# Sequence variants of a minibinder designed against an NrdH-like glutaredoxin

The binder covered a surface of its target, an NrdH-like glutaredoxin, made up of one face of a helix, a neighbouring tryptophan-bearing loop, the N-terminus and part of the C-terminal tail. All structures and binding outcomes described here came from computation, and none was measured.

Target sequence: MIQVFGKPGCPGCEQVKKLLDREGAVYEYYDISTTDNDWAMDVLKEHGVKQVPLVLSWTHQPIVGFKPDVIKQVVRAYEQSAPSGVPPLTYDQEGR

Starting binder sequence: QLLKHAFNIFVRVEGKQLLMILRKDGEIKVIGKDKPKMSEDFIKKLIEPALDMVKEIEKKENESRLKAEFIVDGKPVQIVVRKIN

Backbone model:
Amino acid sequence: MIQVFGKPGCPGCEQVKKLLDREGAVYEYYDISTTDNDWAMDVLKEHGVKQVPLVLSWTHQPIVGFKPDVIKQVVRAYEQSAPSGVPPLTYDQEGR
Amino acid sequence: QLLKHAFNIFVRVEGKQLLMILRKDGEIKVIGKDKPKMSEDFIKKLIEPALDMVKEIEKKENESRLKAEFIVDGKPVQIVVRKIN
């Protein structure tokens, strides 16, 4: 699942959510400013990230900021990883 | 000793999700909203397969991620390890 880290008053965070909604993507949004999501600040820290939005995926490097072309590439990569049943053991290689 | 990369380790089991972050110094943080919904013993059993996958991908300079499925305590588990640059 695509993971988006953001905060209130972040125009780029709202733009990421709107883009993902428009693309029909499945994602989770985490507000880093709430005490319920204290773990989300640790995620930013461990990635050396000081700004939101942060977009994590298993298909691409972490994305910092609103980068619509790369975010769309993440969405397309998730669509190609078909939601059909449990696949057999597989290896994927990502190009540079 | 240091690893060449830090890693994101994405885990999915029974509709629940975890993120493990492996630092270059070998420290693992297990993070996620679903972590409290899972037993610590079961979570600990995920670490060895994840580290085995990290060791495998560290040998391969041209691979940035590795996906595998396991049976852990009779449950199908999907693990994806991904290099962080």

The 85-residue binder met this surface mainly through its strands. Binder Phe10, Val80 and Arg82 lay against the target loop spanning Ser57 to His60, while binder Asn8, Ile21, Arg23, Ile31 and Ile84 faced the target helix carrying Trp39, Val43, Glu46 and His47. Each trial swapped binder residues in the parent sequence, meaning the best design up to that point, and was judged against it.

Trial 1. Lys33→Phe/Ser64→Asn gave a much poorer predicted binder. Neither loop residue had been in steady contact with the target, and the variant could not be placed reliably, so the contacts offered no explanation.

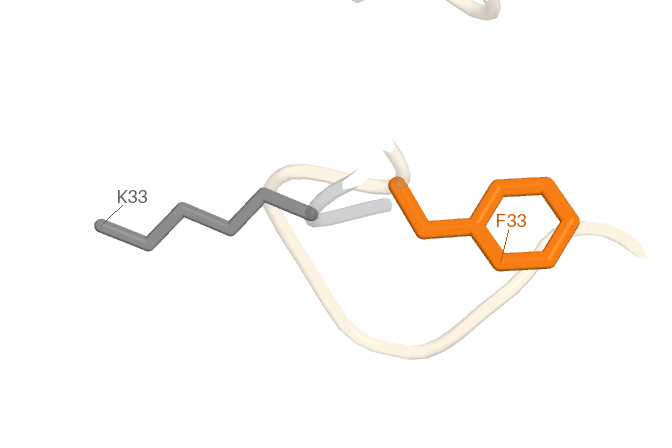
Lys33→Phe, with the old side chain in gray and the new one in orange; target residues, blue in close-ups, are too distant to appear here. In every panel, a dashed line is a polar contact in that particular model; the description keeps to bonds found in a majority of the models.

Trial 2. With Ser64→Lys/Val80→Leu, predicted affinity decreased sharply. Val80, on strand 5, had rested against target Trp58, whereas loop residue Ser64 had no stable partner. No dependable bound structure emerged, and the effects of the swaps could not be separated.

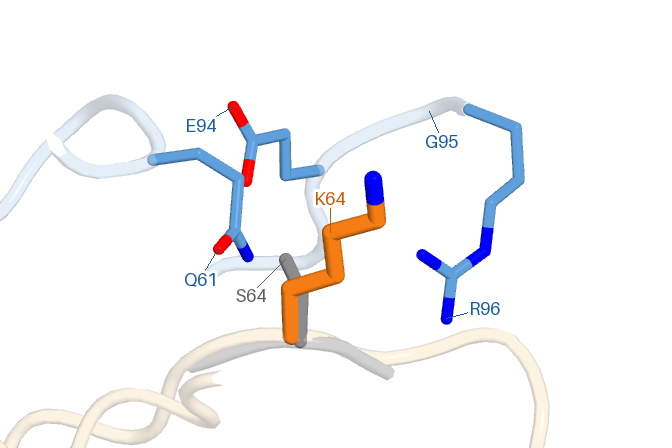
Ser64→Lys, with the variant overlaid on the earlier design's pose, near target Gln61, Glu94, Gly95 and Arg96.

Trial 3. Gln17→Asn/Ile71→Thr/Val80→Gly was predicted to improve binding greatly and became the parent sequence. Asn17 on strand 2 still lay against target Met1, Thr71 on strand 4 grazed target Tyr91, and Gly80 kept only a marginal contact with target Trp58. The binder shifted, bringing its Lys33, Arg65 and Arg82 against target Tyr30, Trp58 and Thr59, respectively. In exchange, binder Arg23, Glu69 and Ile84 stopped packing against target Glu46, Pro87 and His47. This reseating may explain the gain, although no single swap could be credited.

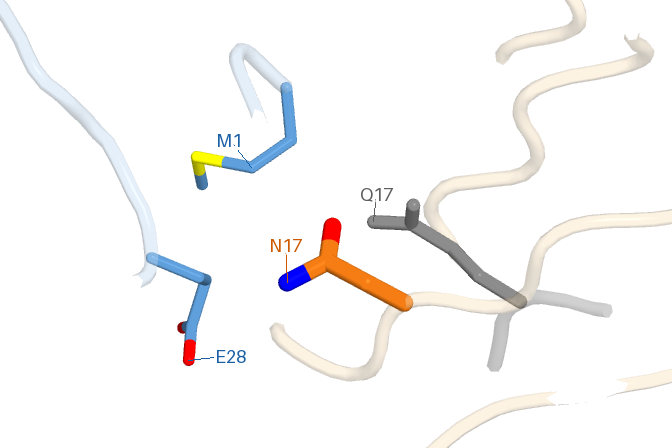
Gln17→Asn beside target Met1 and Glu28.

Trial 4. The Arg65→Leu variant was expected to be a weaker binder. On strand 4, the arginine had lain along target Trp58 and Thr59 and hydrogen-bonded to the Thr59 backbone. Leucine retained only the Trp58 contact, the pose moved, and binder Arg82 came away from that tryptophan. A purely hydrocarbon side chain apparently could not replace one that also donates hydrogen bonds.

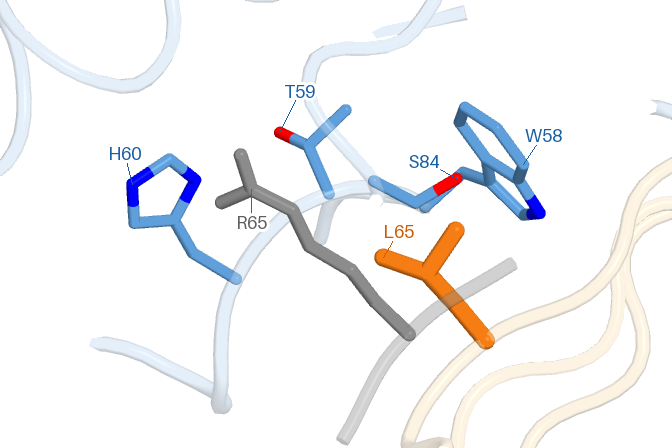
Arg65→Leu with target Trp58, Thr59, His60 and Ser84.

Trial 5. Arg82→Ser made the design far less likely to bind, by the model. From strand 5, the arginine had covered target Trp58, Thr59 and His60, donating hydrogen bonds to the backbone of the latter two. Serine, probably too short for this role, only brushed target Ser57. As the pose shifted, binder Lys29 lost its salt bridge to target Glu46, and binder Ile84 moved from target Pro62 to His47.

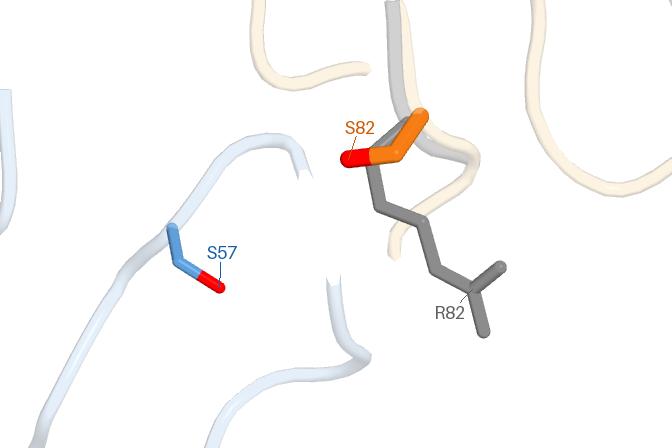
Arg82→Ser near target Ser57, with the old binder overlaid on the new pose.

Trial 6. Phe10→Trp/Arg65→Pro was predicted to impair binding. On strand 1, the larger ring kept contact with target Ser57 and Trp58 but not Leu56. Pro65 still met target Trp58 but neither touched nor bonded to Thr59, and binder Ile84 left target Pro62. Proline generally suits strands poorly, but either swap could have been responsible.

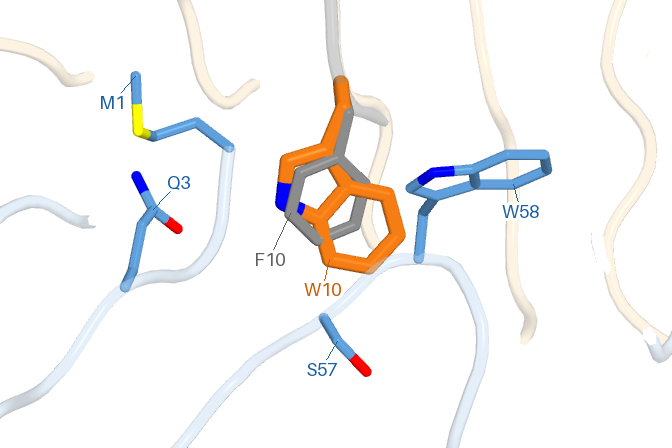
Phe10→Trp among target Met1, Gln3, Ser57 and Trp58, with the old binder overlaid on the new pose.

Trial 7. Arg12→Glu/Glu69→Val produced a better predicted binder, which was adopted as the parent sequence. Position 12 on strand 1 only skimmed target Met1 before and after, and Val69 on strand 4 gained a faint contact with target Pro83. Binder Lys29 lost a salt bridge to target Asp42. These changes did not explain the gain, though valine's preference for strands might have contributed.

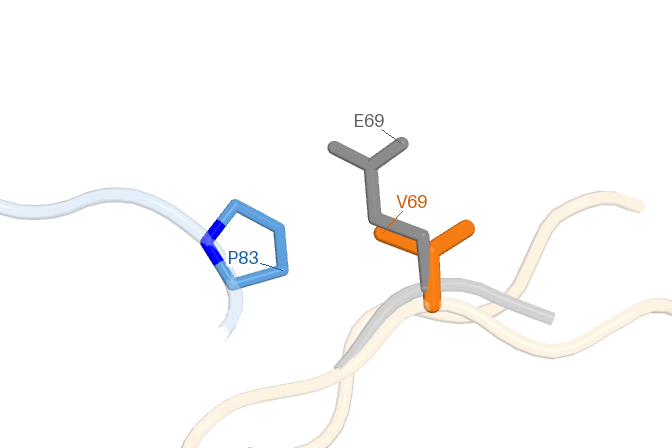
Glu69→Val next to target Pro83.

Trial 8. After Phe10→Leu/Ile21→Arg, predicted affinity decreased steeply. Phe10 had nestled among target Gln3, Leu56, Ser57 and Trp58, and Ile21 on strand 2 had leaned on target Glu46. The variant had no trustworthy pose. Loss of the aromatic ring and crowding by a long charged side chain were both plausible causes.

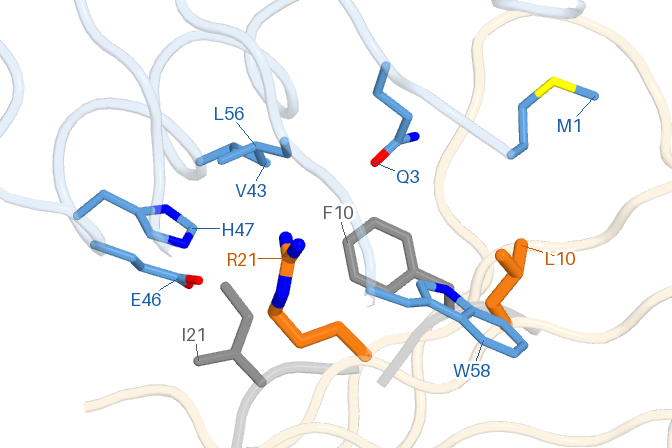
Phe10→Leu/Ile21→Arg with target Gln3, Val43, Glu46, His47, Leu56 and Trp58.

Trial 9. Phe10→Ile/Leu66→Pro/Ile84→Thr was expected to yield a much weaker binder. Ile10 reached target Ser57 and Trp58 but no longer Gln3 or Leu56. Pro66 on strand 4 pressed against target Trp58, and loop residue Thr84 stayed on target Pro62. The binder moved, its Asn17 gaining a hydrogen bond to target Glu28 while its Arg65 lost hold of target Trp58 and Thr59. Proline may have distorted the strand beside Arg65, compounding the thinner packing at position 10.

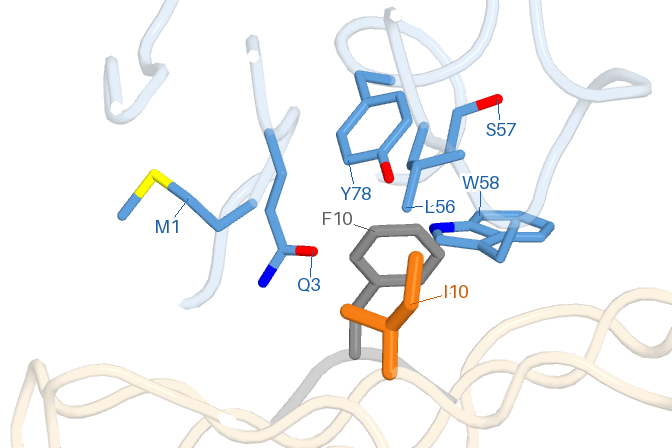
Phe10→Ile with target Met1, Gln3, Leu56, Ser57, Trp58 and Tyr78.

Trial 10. Gly80→Met left predicted affinity about the same, and the parent sequence was retained. Methionine settled against target Trp58, which glycine had scarcely reached, and binder Asn85 gained contact with target Gln61. The position thus seemed to have room for a flexible side chain without benefiting from it.

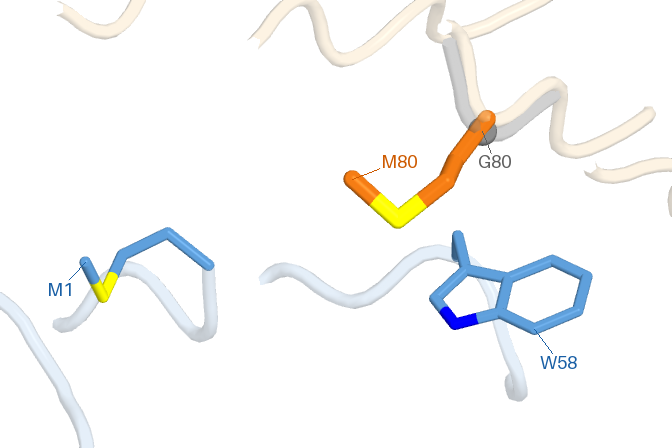
Gly80→Met beside target Met1 and Trp58.

Trial 11. Phe10→Val/Leu19→Glu was predicted to impair binding severely. No reliable complex was obtained. Valine removed the ring that had spanned target Gln3 and Leu56 to Trp58, while glutamate put a charge on strand 2 where leucine had met the nonpolar target Val43. Either could have undermined hydrophobic packing.

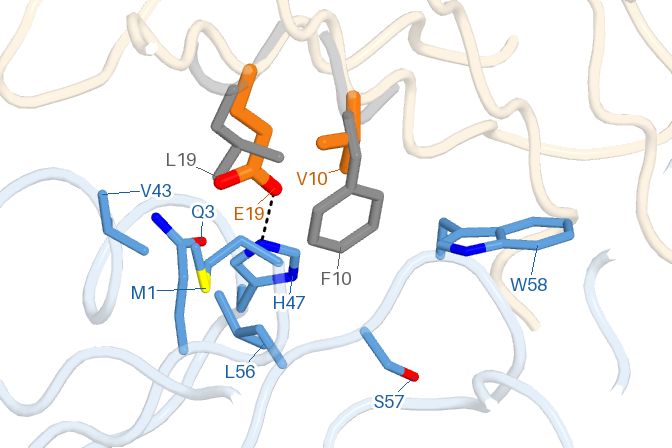
Phe10→Val/Leu19→Glu with target Gln3, Val43, His47, Leu56, Ser57 and Trp58.

Trial 12. With Ile31→Tyr, predicted affinity increased, and the variant became the parent sequence. On strand 3, tyrosine preserved the isoleucine's contacts with target Trp39, Asp42 and Val43 and extended to Glu46, to which it hydrogen-bonded. Binder Lys29 gave up its salt bridge to that glutamate. Binder Arg82 traded packing against target Thr59 for a bond to the His60 backbone, and binder Asn85 met target Gln61. A ring tipped with a hydroxyl probably suited this partly nonpolar, partly acidic helix face.

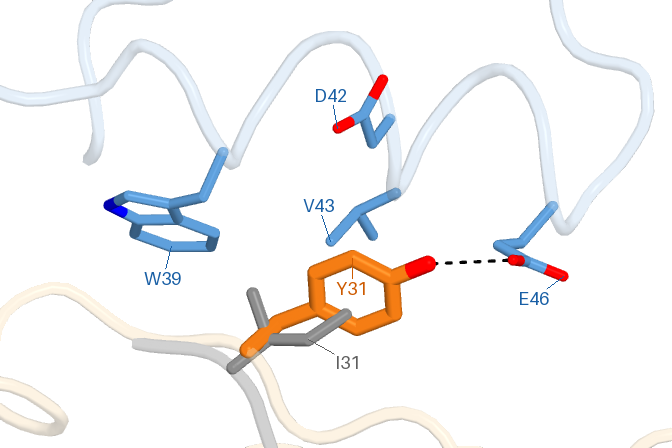
Ile31→Tyr against target Trp39, Asp42, Val43 and Glu46.

Trial 13. Glu56→Lys/Asn85→Thr gave a comparable predicted binder and was not carried forward. Position 56, on the binder's helix, had no lasting target contact in either form. The terminal Thr85 kept a main-chain hydrogen bond to target Gln61 and replaced packing there with a side-chain bond, while binder Glu63 reached target Gly95. Reliance on the main chain may explain the tolerance at position 85.

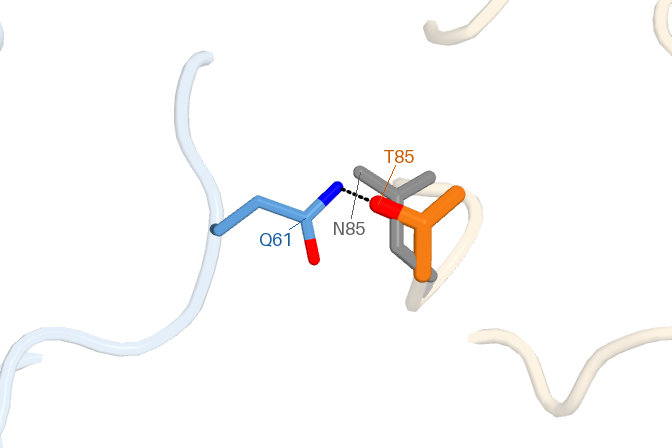
Asn85→Thr beside target Gln61.

Trial 14. The Gly32→Trp/Lys33→Ser/Phe70→Gln variant was less likely to bind, by the model. In the binder loop, Trp32 only grazed target Trp39, as glycine had, and Ser33 maintained contact with target Tyr30 and Trp39. On strand 4, Gln70 lost the phenylalanine's packing against target Tyr91. Binder Tyr31 ceded target Glu46 to binder Lys29, and binder Arg82 lost its bond to the target His60 backbone. Any of these losses might have mattered.

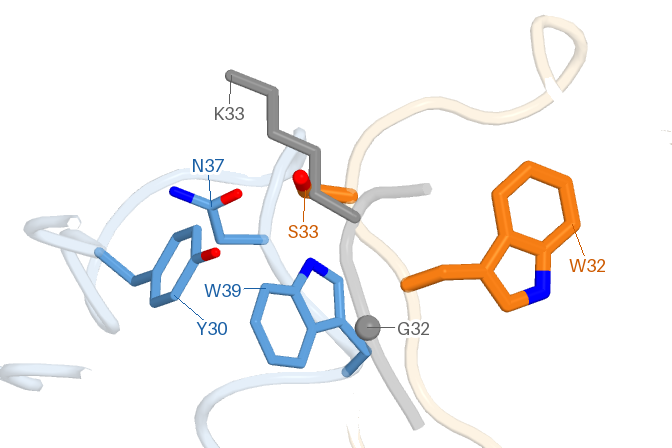
Gly32→Trp/Lys33→Ser with target Tyr30, Asn37 and Trp39.

Trial 15. Arg65→Leu/Lys67→Asn/Ile84→Trp resulted in a poorer predicted binder. Asn67 on strand 4 stayed against target Trp58 and bonded to the Ser81 backbone, and Trp84 touched target His47 as well as Pro62. However, binder Asn85 detached from target Gln61, and Leu65, though touching target Trp58 and Thr59, could not bond to the Thr59 backbone. That loss echoed trial 4 but was not isolated here.

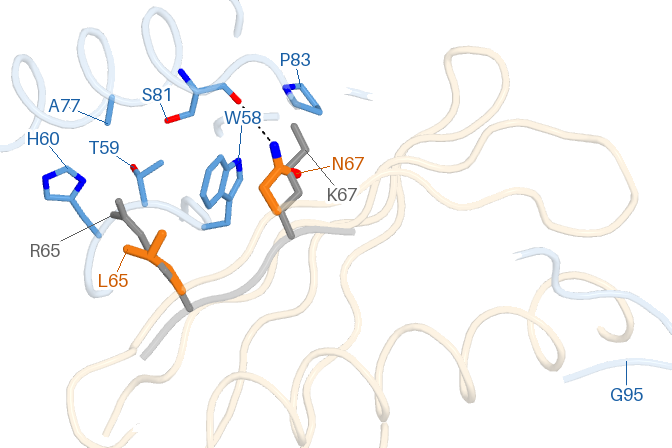
Arg65→Leu/Lys67→Asn with target Trp58, Thr59, His60, Ser81 and Pro83.

Trial 16. Phe10→Asn/Asp52→Val/Glu56→Tyr caused a large decrease in predicted affinity. Asn10 hydrogen-bonded to target Gln3 but reproduced none of the ring's packing. On the binder's helix, Val52 replaced a hydrogen bond to target Tyr91 with a nonpolar contact, and Tyr56 found no steady partner. Binder Arg82 regained packing against target Thr59. The missing ring was a likely cause, although the change at position 52 may have shared in it.

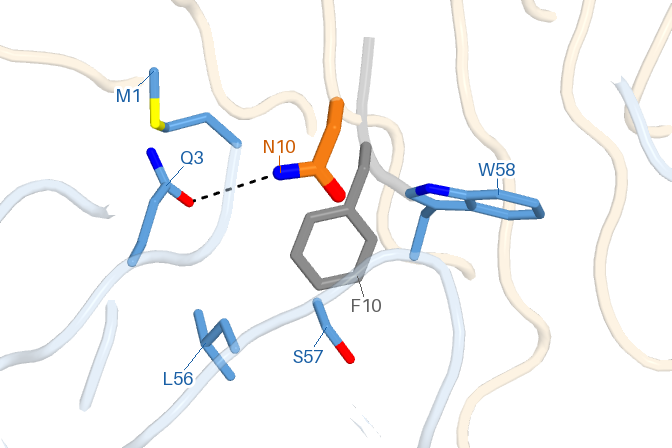
Phe10→Asn among target Met1, Gln3, Leu56, Ser57 and Trp58.

The best design overall was that of trial 12, a far better predicted binder than the start. It carried Arg12→Glu/Gln17→Asn/Ile31→Tyr/Glu69→Val/Ile71→Thr/Val80→Gly.

Final binder sequence: QLLKHAFNIFVEVEGKNLLMILRKDGEIKVYGKDKPKMSEDFIKKLIEPALDMVKEIEKKENESRLKAVFTVDGKPVQIGVRKIN

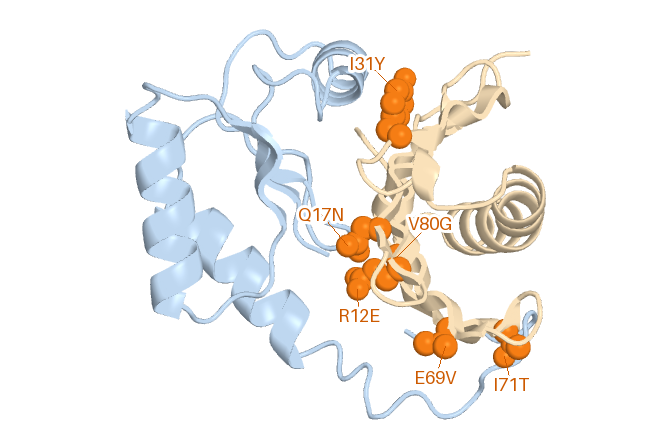
The final complex, with the target in pale blue, the binder in pale orange and side chains that differ from the start as orange spheres.

The predictions favored a binder that engaged both the target's Trp58 loop and the adjacent helix. At the loop, they favored arginines at binder positions 65 and 82, long enough to lie along the surface and hydrogen-bond to its backbone. Phenylalanine appeared preferred at binder position 10, since every variant replacing it fared worse, though always alongside other swaps. At the helix, they favored tyrosine at binder position 31, covering target Trp39 and Val43 while bonding to Glu46. Less direct evidence supported keeping binder Leu19, Ile21 and Phe70 nonpolar, whereas binder position 80 accepted glycine or methionine, and 85 asparagine or threonine. The changes to avoid, by these predictions, were replacing either arginine with a short or nonpolar residue, exchanging the Phe10 ring and, more tentatively, putting charge at binder positions 19 and 21 or proline in strand 4.